# Side-chain swaps in a minibinder against an NlpC/P60 protein

A phenylalanine on a loop was the landmark of this site on an NlpC/P60 domain-containing protein from Candidatus Woesearchaeota. All complexes were predicted, and effects on binding were computed from them, not measured.

Target sequence: MIQPKPIAQEHCTGCAVACVASACGISYAAALKLFTHQEHAGFRGYYCPEVVAALQKAGLRYAWRKVTGKNRALLRKEGAIVFVGSSTRYPLGHFLLKTRKGWMNIPAIGDVRAGFCSRLPGKAQWVIYPQGALG

Starting binder, 89 residues: MSLREKAEKAKSVVKEISSKKGDNNPEKNKQKLKELMELAQSIQSLLIEVANSSLDPEEKEQLRQSLYGIMKDIIKAADKAYKRLEKQQ

Co-folded model of the target and the binder:
Amino acid sequence: MIQPKPIAQEHCTGCAVACVASACGISYAAALKLFTHQEHAGFRGYYCPEVVAALQKAGLRYAWRKVTGKNRALLRKEGAIVFVGSSTRYPLGHFLLKTRKGWMNIPAIGDVRAGFCSRLPGKAQWVIYPQGALG
Amino acid sequence: MSLREKAEKAKSVVKEISSKKGDNNPEKNKQKLKELMELAQSIQSLLIEVANSSLDPEEKEQLRQSLYGIMKDIIKAADKAYKRLEKQQ
């Protein structure tokens, strides 16, 4: 079982890379190589399908959906990666990883406080969630 | 040049790049993406500079929000250019 650890993002739009790194138990640099367009980490960032594709290359089956009232249970799955929308703290939005310790908060560039928080720092808009039932 | 002046210059550059009319030429779209990527790298450097500066916390926050606003514009312009390249290939 891979235990997630806090990983700070190394690019202003690289929070998805840090989430993948933590979910896979690998370095940020190694996770970046899983993305077809590595340069987007410091450019335009990644959309949910790109994150799912990167996880697939690491052997992890994920899917993604828009968060609704009917599917909010997906946010409780260990390993879920949630996008919260634009806010003052995260003007481009932010990806966070659900762990046993809570939400791994991967700070935006210029904010050095990596760690865990018990609550999402914004409204969940998209969820990237692990597929398959483990009994 | 002050951090504020650098941010204002960056905003002007994004506006100029974004205002170019529809490019049916793949090489022009690739050049646009290169320019946008270089600008995004400059914005990342400016965000770090602002965070490490001795400016008032309020001024730091104003500049941070402005720079992220520019990043939003860069991302929008880049998405348009990628969509054009996808259709041209």

The binder's second and third helices flanked that residue, target Phe43. Each mutant was made from the best binder so far, called the template.

## Leucine 33 to phenylalanine, lysine 72 to arginine

Binder Leu33 touched target Phe43, while Lys72 hydrogen-bonded to target Ser86 and the Pro91 backbone and leaned on Leu92. For this pair, predicted binding held, and the template stayed. The new ring still met Phe43, but Arg72 kept only the backbone bond. Gains and losses elsewhere may have balanced out.

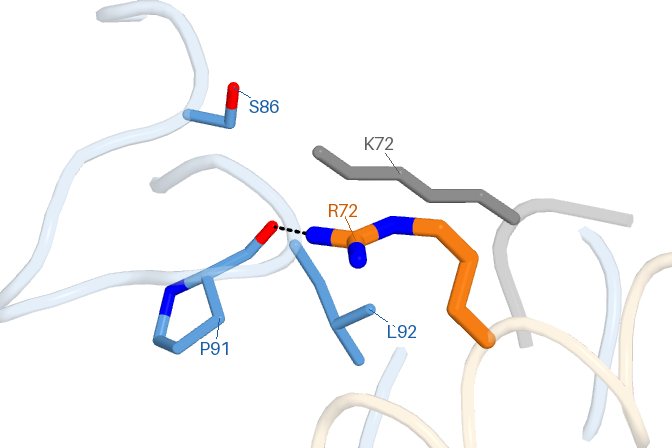
Lysine 72 to arginine near target Ser86, Pro91 and Leu92, with the old side chain gray, the new orange and target residues blue. These views use one predicted model apiece and draw its polar contacts as dashes; only those that persist from model to model count as bonds in the text.

## Isoleucine 75 to leucine

Binder Ile75 rested against target Arg44 and Leu92. The mutant's affinity was estimated to be far below the template's. No reliable complex emerged, so contacts could not explain the cost of so small a swap.

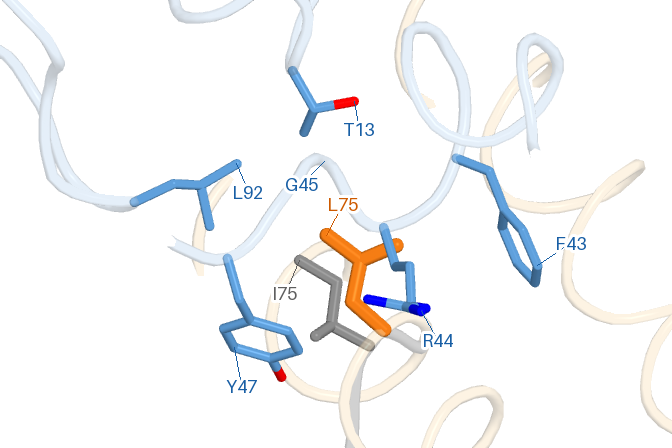
Isoleucine 75 to leucine, overlaid on the template's pose near target Arg44 and Leu92.

## Leucine 47 to tyrosine, lysine 72 to arginine

Binder Leu47 grazed target Cys12, and Lys72 bonded to target Ser86 and Pro91. With these swaps, modelled binding suffered badly, and the binder's placement became uncertain. Arg72 had been tolerated earlier, making the bulky tyrosine the likelier cause.

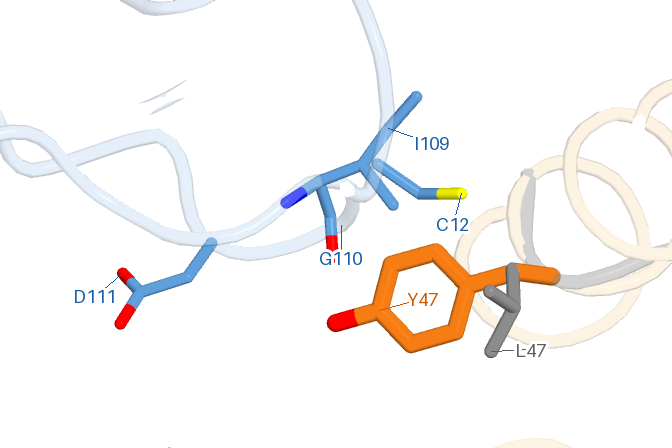
Leucine 47 to tyrosine, overlaid on the template's pose near target Cys12 and Ile109.

## Alanine 51 to glycine

Binder Ala51 sat against target Gly110. Scoring this swap suggested poorer binding, with no dependable pose. Glycine removed the contacting methyl group and may also have loosened the second helix.

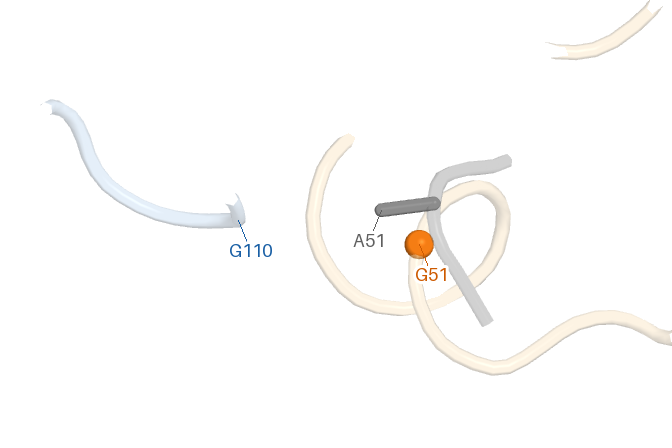
Alanine 51 to glycine beside target Gly110.

## Methionine 37 to glutamine, alanine 77 to leucine

Binder Met37 lay against target Glu39 and Phe43, while the binder's Ala77 had no steady partner. Here predicted binding improved, and both swaps entered the template. Gln37 kept the same neighbours, and Leu77 still made no lasting contact. An amide might have suited the acidic edge, or leucine the binder's fold, but neither was tested alone.

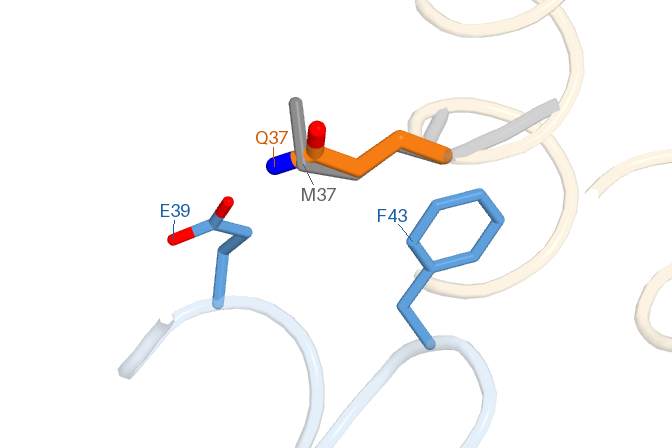
Methionine 37 to glutamine beside target Glu39 and Phe43.

## Tyrosine 82 to leucine

Binder Tyr82 touched target His40 and Arg44, hydrogen-bonding to the histidine. Estimated affinity rose above the template's, and the swap was kept. Leu82 touched both without that bond, while binder Gln44 gained a bond to the target's Glu10 backbone. The smaller side chain perhaps let the helices settle better.

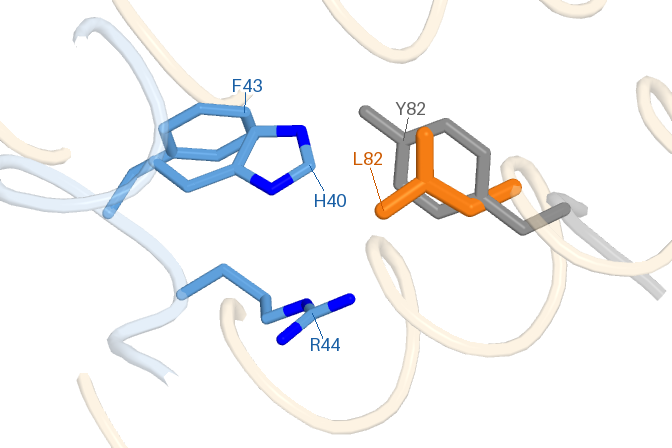
Tyrosine 82 to leucine near target His40, Phe43 and Arg44.

## Leucine 33 to valine, leucine 47 to phenylalanine

Binder Leu33 met target Phe43, and Leu47 now skimmed target Ile109 and Gly110. As for these swaps, computed binding suffered greatly. Val33 kept its contact and Phe47 pressed on target Cys12 and Ile109, but binder Arg64 lost its bonds to the target's Thr88 and Arg89 backbone. A ring at 47 may have shifted the binder, consistent with the tyrosine result.

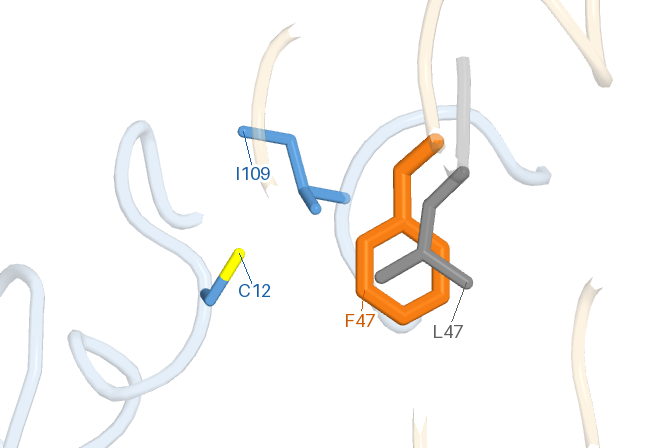
Leucine 47 to phenylalanine beside target Cys12 and Ile109.

## Leucine 33 to arginine, alanine 40 to serine, glutamate 61 to lysine

Binder Leu33 and Ala40 contacted target Phe43, while Glu61 brushed target Thr88. Scoring the trio suggested weaker binding. Arg33 formed a salt bridge with target Glu39 and a hydrogen bond with His40, Ser40 bonded to the target's Gly42 backbone, and Lys61 stayed peripheral. These bonds may not have repaid the cost of shedding water.

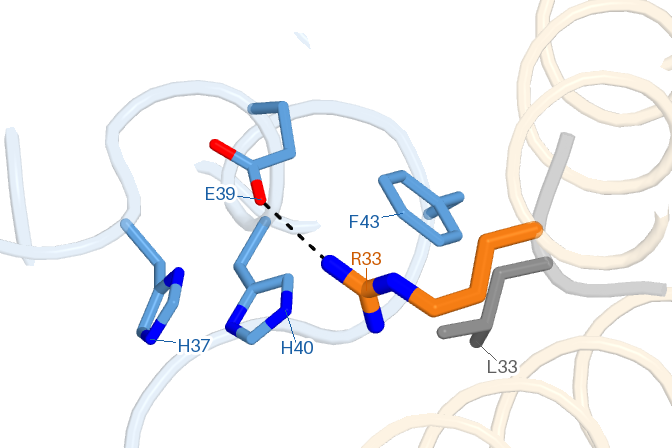
Leucine 33 to arginine near target Glu39, His40 and Phe43.

## Leucine 36 to histidine, alanine 40 to serine, glutamine 44 to asparagine

Binder Ala40 and, faintly, Leu36 touched target Phe43, while Gln44 bonded to the target backbone at Glu10 and Cys12. For this combination, predicted binding worsened sharply. His36 and Ser40 kept similar contacts, but Asn44 bonded only to Cys12. Its shorter reach plausibly contributed.

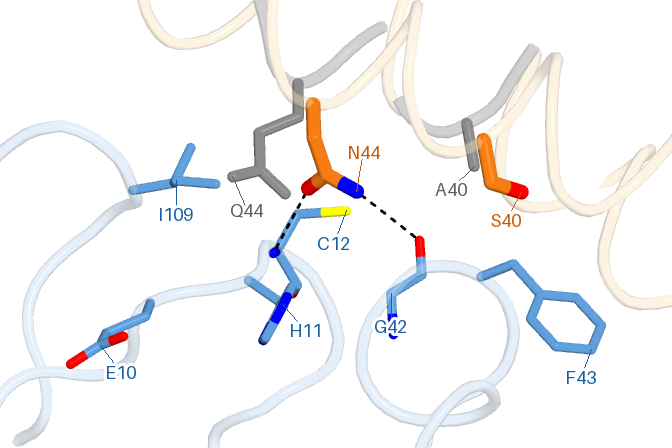
Glutamine 44 to asparagine and alanine 40 to serine near target Glu10, Cys12 and Phe43.

## Leucine 33 to phenylalanine, glutamate 61 to asparagine, aspartate 79 to tyrosine

Binder Leu33 met target Phe43, Glu61 grazed target Thr88, and Asp79 salt-bridged target Arg44 and hydrogen-bonded to Tyr47. Affinity was estimated to be much lower, and the complex could not be placed reliably. Losing the aspartate's charge was a reasonable but unproven explanation.

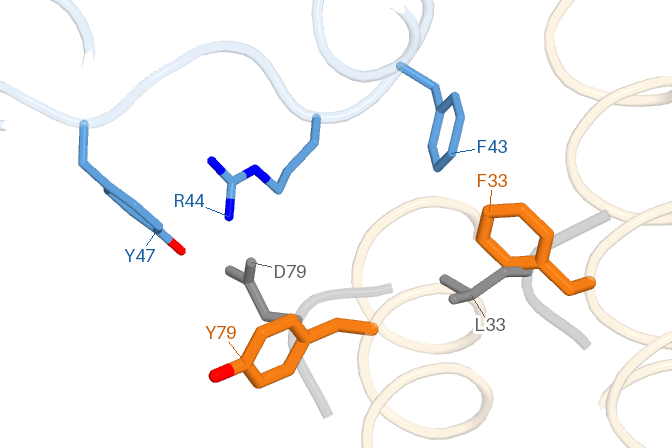
Aspartate 79 to tyrosine and leucine 33 to phenylalanine near target Phe43, Arg44 and Tyr47.

## Isoleucine 74 to alanine

Binder Ile74 nestled against target Phe43. With this single swap, modelled binding suffered heavily. Ala74 made no steady contact, and binder Gln44 lost its bond to target Glu10. The aromatic ring apparently needed a larger hydrophobic partner here.

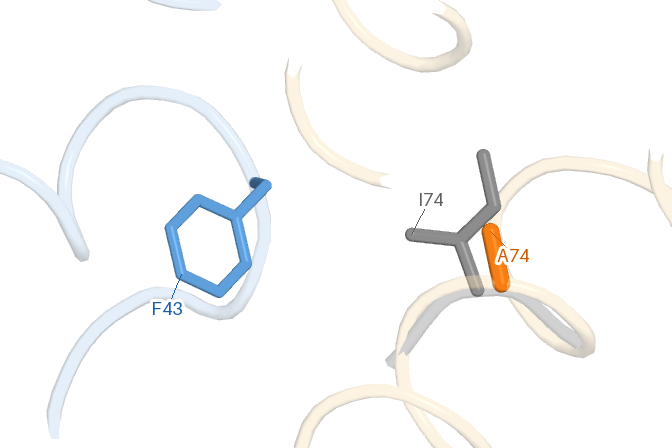
Isoleucine 74 to alanine beside target Phe43.

## Glutamine 44 to asparagine, tyrosine 68 to phenylalanine

Binder Gln44 bonded to target Glu10 and Cys12, while Tyr68 covered target Pro91 and Leu92 and bonded to the Ile109 backbone. Scoring pointed to poorer binding. Asn44 traded target Glu10 for Gly42, and Phe68 kept the packing without the hydrogen bond. Either lost bond could have mattered.

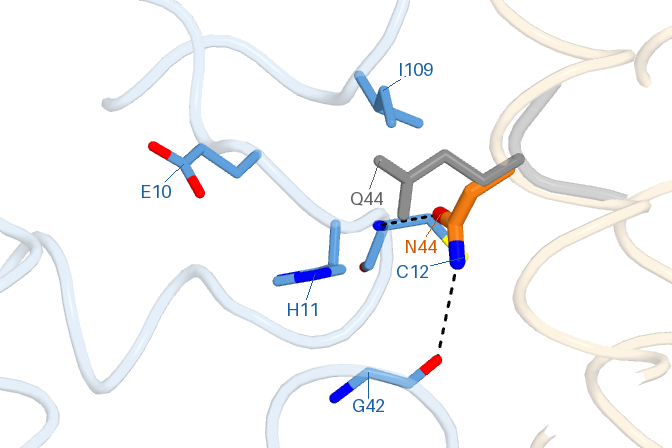
Glutamine 44 to asparagine near target Glu10, Cys12 and Gly42.

## Alanine 40 to isoleucine, lysine 72 to methionine

Binder Ala40 abutted target Phe43, and Lys72 bonded to the target's Pro91 backbone. The predicted consequence was far weaker binding, without a trustworthy pose. Isoleucine may have crowded a tight spot, and methionine could not donate lysine's hydrogen bond.

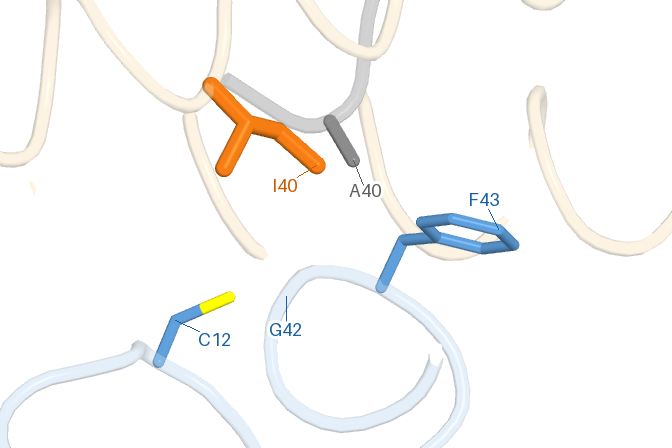
Alanine 40 to isoleucine near target Cys12, Gly42 and Phe43.

## Arginine 64 to lysine, tyrosine 68 to phenylalanine

Binder Arg64 bonded to the target backbone at Thr88 and Arg89, as Tyr68 did at Ile109. This mutant's estimated affinity fell below the template's. Lys64 paired with target Asp111 instead, and Phe68 retained only packing. The salt bridge seemingly did not replace the backbone bonds.

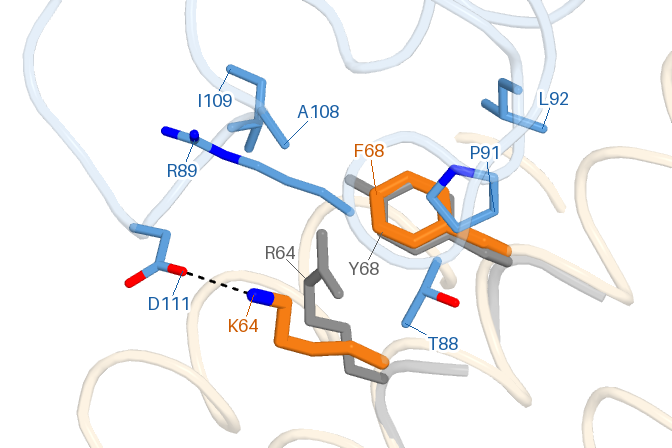
Arginine 64 to lysine and tyrosine 68 to phenylalanine near target Thr88, Arg89, Ile109 and Asp111.

## Arginine 64 to glutamine, leucine 82 to tryptophan

Binder Arg64 held that same target loop, and Leu82 touched target His40 and Arg44. With this pair, computed binding suffered. Trp82 additionally reached target His37, but Gln64 found no steady partner. The lost bonds, the renewed bulk at 82, or both may have been responsible.

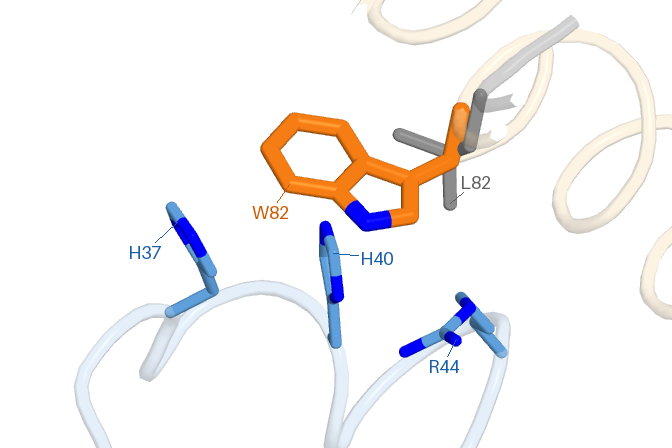
Leucine 82 to tryptophan near target His37, His40 and Arg44.

## Alanine 40 to glycine, methionine 71 to leucine, isoleucine 75 to arginine

Binder Ala40 touched target Phe43, Met71 met target Cys12, Phe43 and Leu92, and Ile75 met target Arg44 and Leu92. Scoring suggested better binding, so all three swaps joined the template. Gly40 only skimmed the surface, Leu71 kept Cys12 and Leu92, and Arg75 kept Leu92. Binder Leu36, Gln37 and Gln44 gained contacts, perhaps because glycine let their helix approach. The contacts did not explain why position 75 accepted arginine here after rejecting leucine.

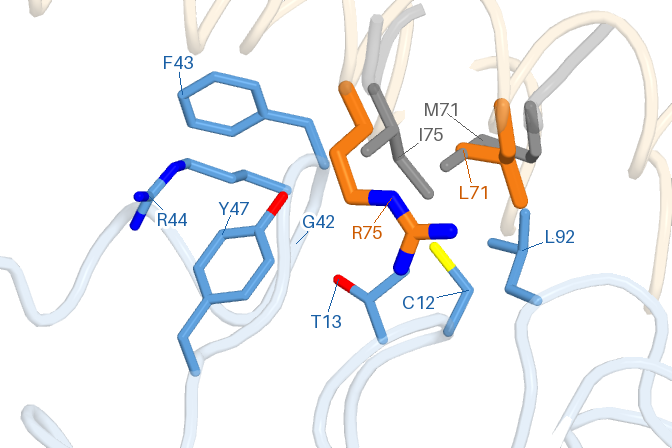
Methionine 71 to leucine and isoleucine 75 to arginine near target Cys12, Arg44 and Leu92.

## Glutamine 65 to isoleucine, glycine 69 to asparagine

Binder Gln65 bonded to the target's Thr88 backbone, and Gly69 lacked a steady contact. For these swaps, predicted binding improved, and both were carried forward. Ile65 lay against target Thr88 and Arg89, Asn69 reached target Pro91, and binder Tyr68 gained a bond to the target's Cys12 backbone. Together they probably covered the loop more fully.

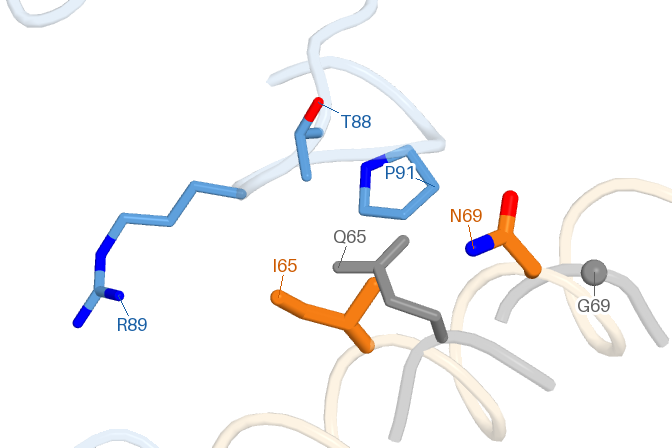
Glutamine 65 to isoleucine and glycine 69 to asparagine beside target Thr88, Arg89 and Pro91.

## Arginine 64 to aspartate, aspartate 79 to glutamate

Binder Arg64 bonded to the backbone of target Arg89 despite their like charges, while Asp79 engaged target Arg44 and Tyr47. Estimated affinity was lower than the template's. Asp64 made no lasting contact, and Glu79 kept the salt bridge but lost the Tyr47 hydrogen bond. The lost bonds apparently outweighed any relief from repulsion.

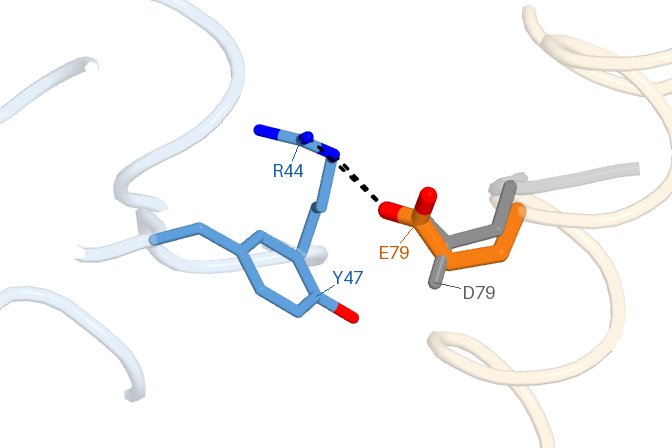
Aspartate 79 to glutamate beside target Arg44 and Tyr47.

## What the predictions favored

The best design carried Gln37, Gly40, Ile65, Asn69, Leu71, Arg75, Leu77 and Leu82. It was predicted to bind far better than the start, through a confidently modelled interface.

Final sequence: MSLREKAEKAKSVVKEISSKKGDNNPEKNKQKLKELQELGQSIQSLLIEVANSSLDPEEKEQLRISLYNILKDIRKLADKALKRLEKQQ

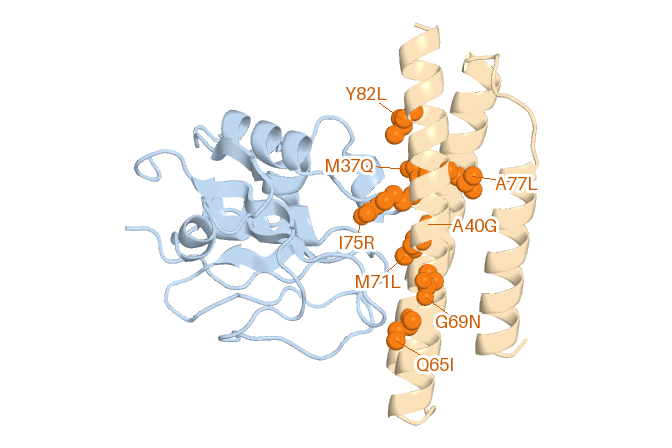
The final complex, with the target pale blue, the binder pale orange and side chains changed from the start as orange spheres.

The predictions favored hydrophobic cover for target Phe43, most clearly from binder Ile74, with Leu36 and Ala78 alongside. They also preferred leucine to tyrosine at binder position 82, and Ile65 with Asn69 along the target loop from Thr88 to Pro91.

Around that packing, they favored polar side chains long enough to reach the target backbone: binder Gln44, Arg64, Tyr68 and, in the final model, Arg75. Binder Lys72 bonded to target Ser86, and Asp79 suited target Arg44 and Tyr47.

The swaps to avoid on direct evidence were alanine at binder position 74, glycine at 51 and leucine at 75. Aromatic rings at 47, anything larger than alanine at 40, and shorter side chains at 44 or 64 also accompanied weaker predicted binding, though always alongside other swaps.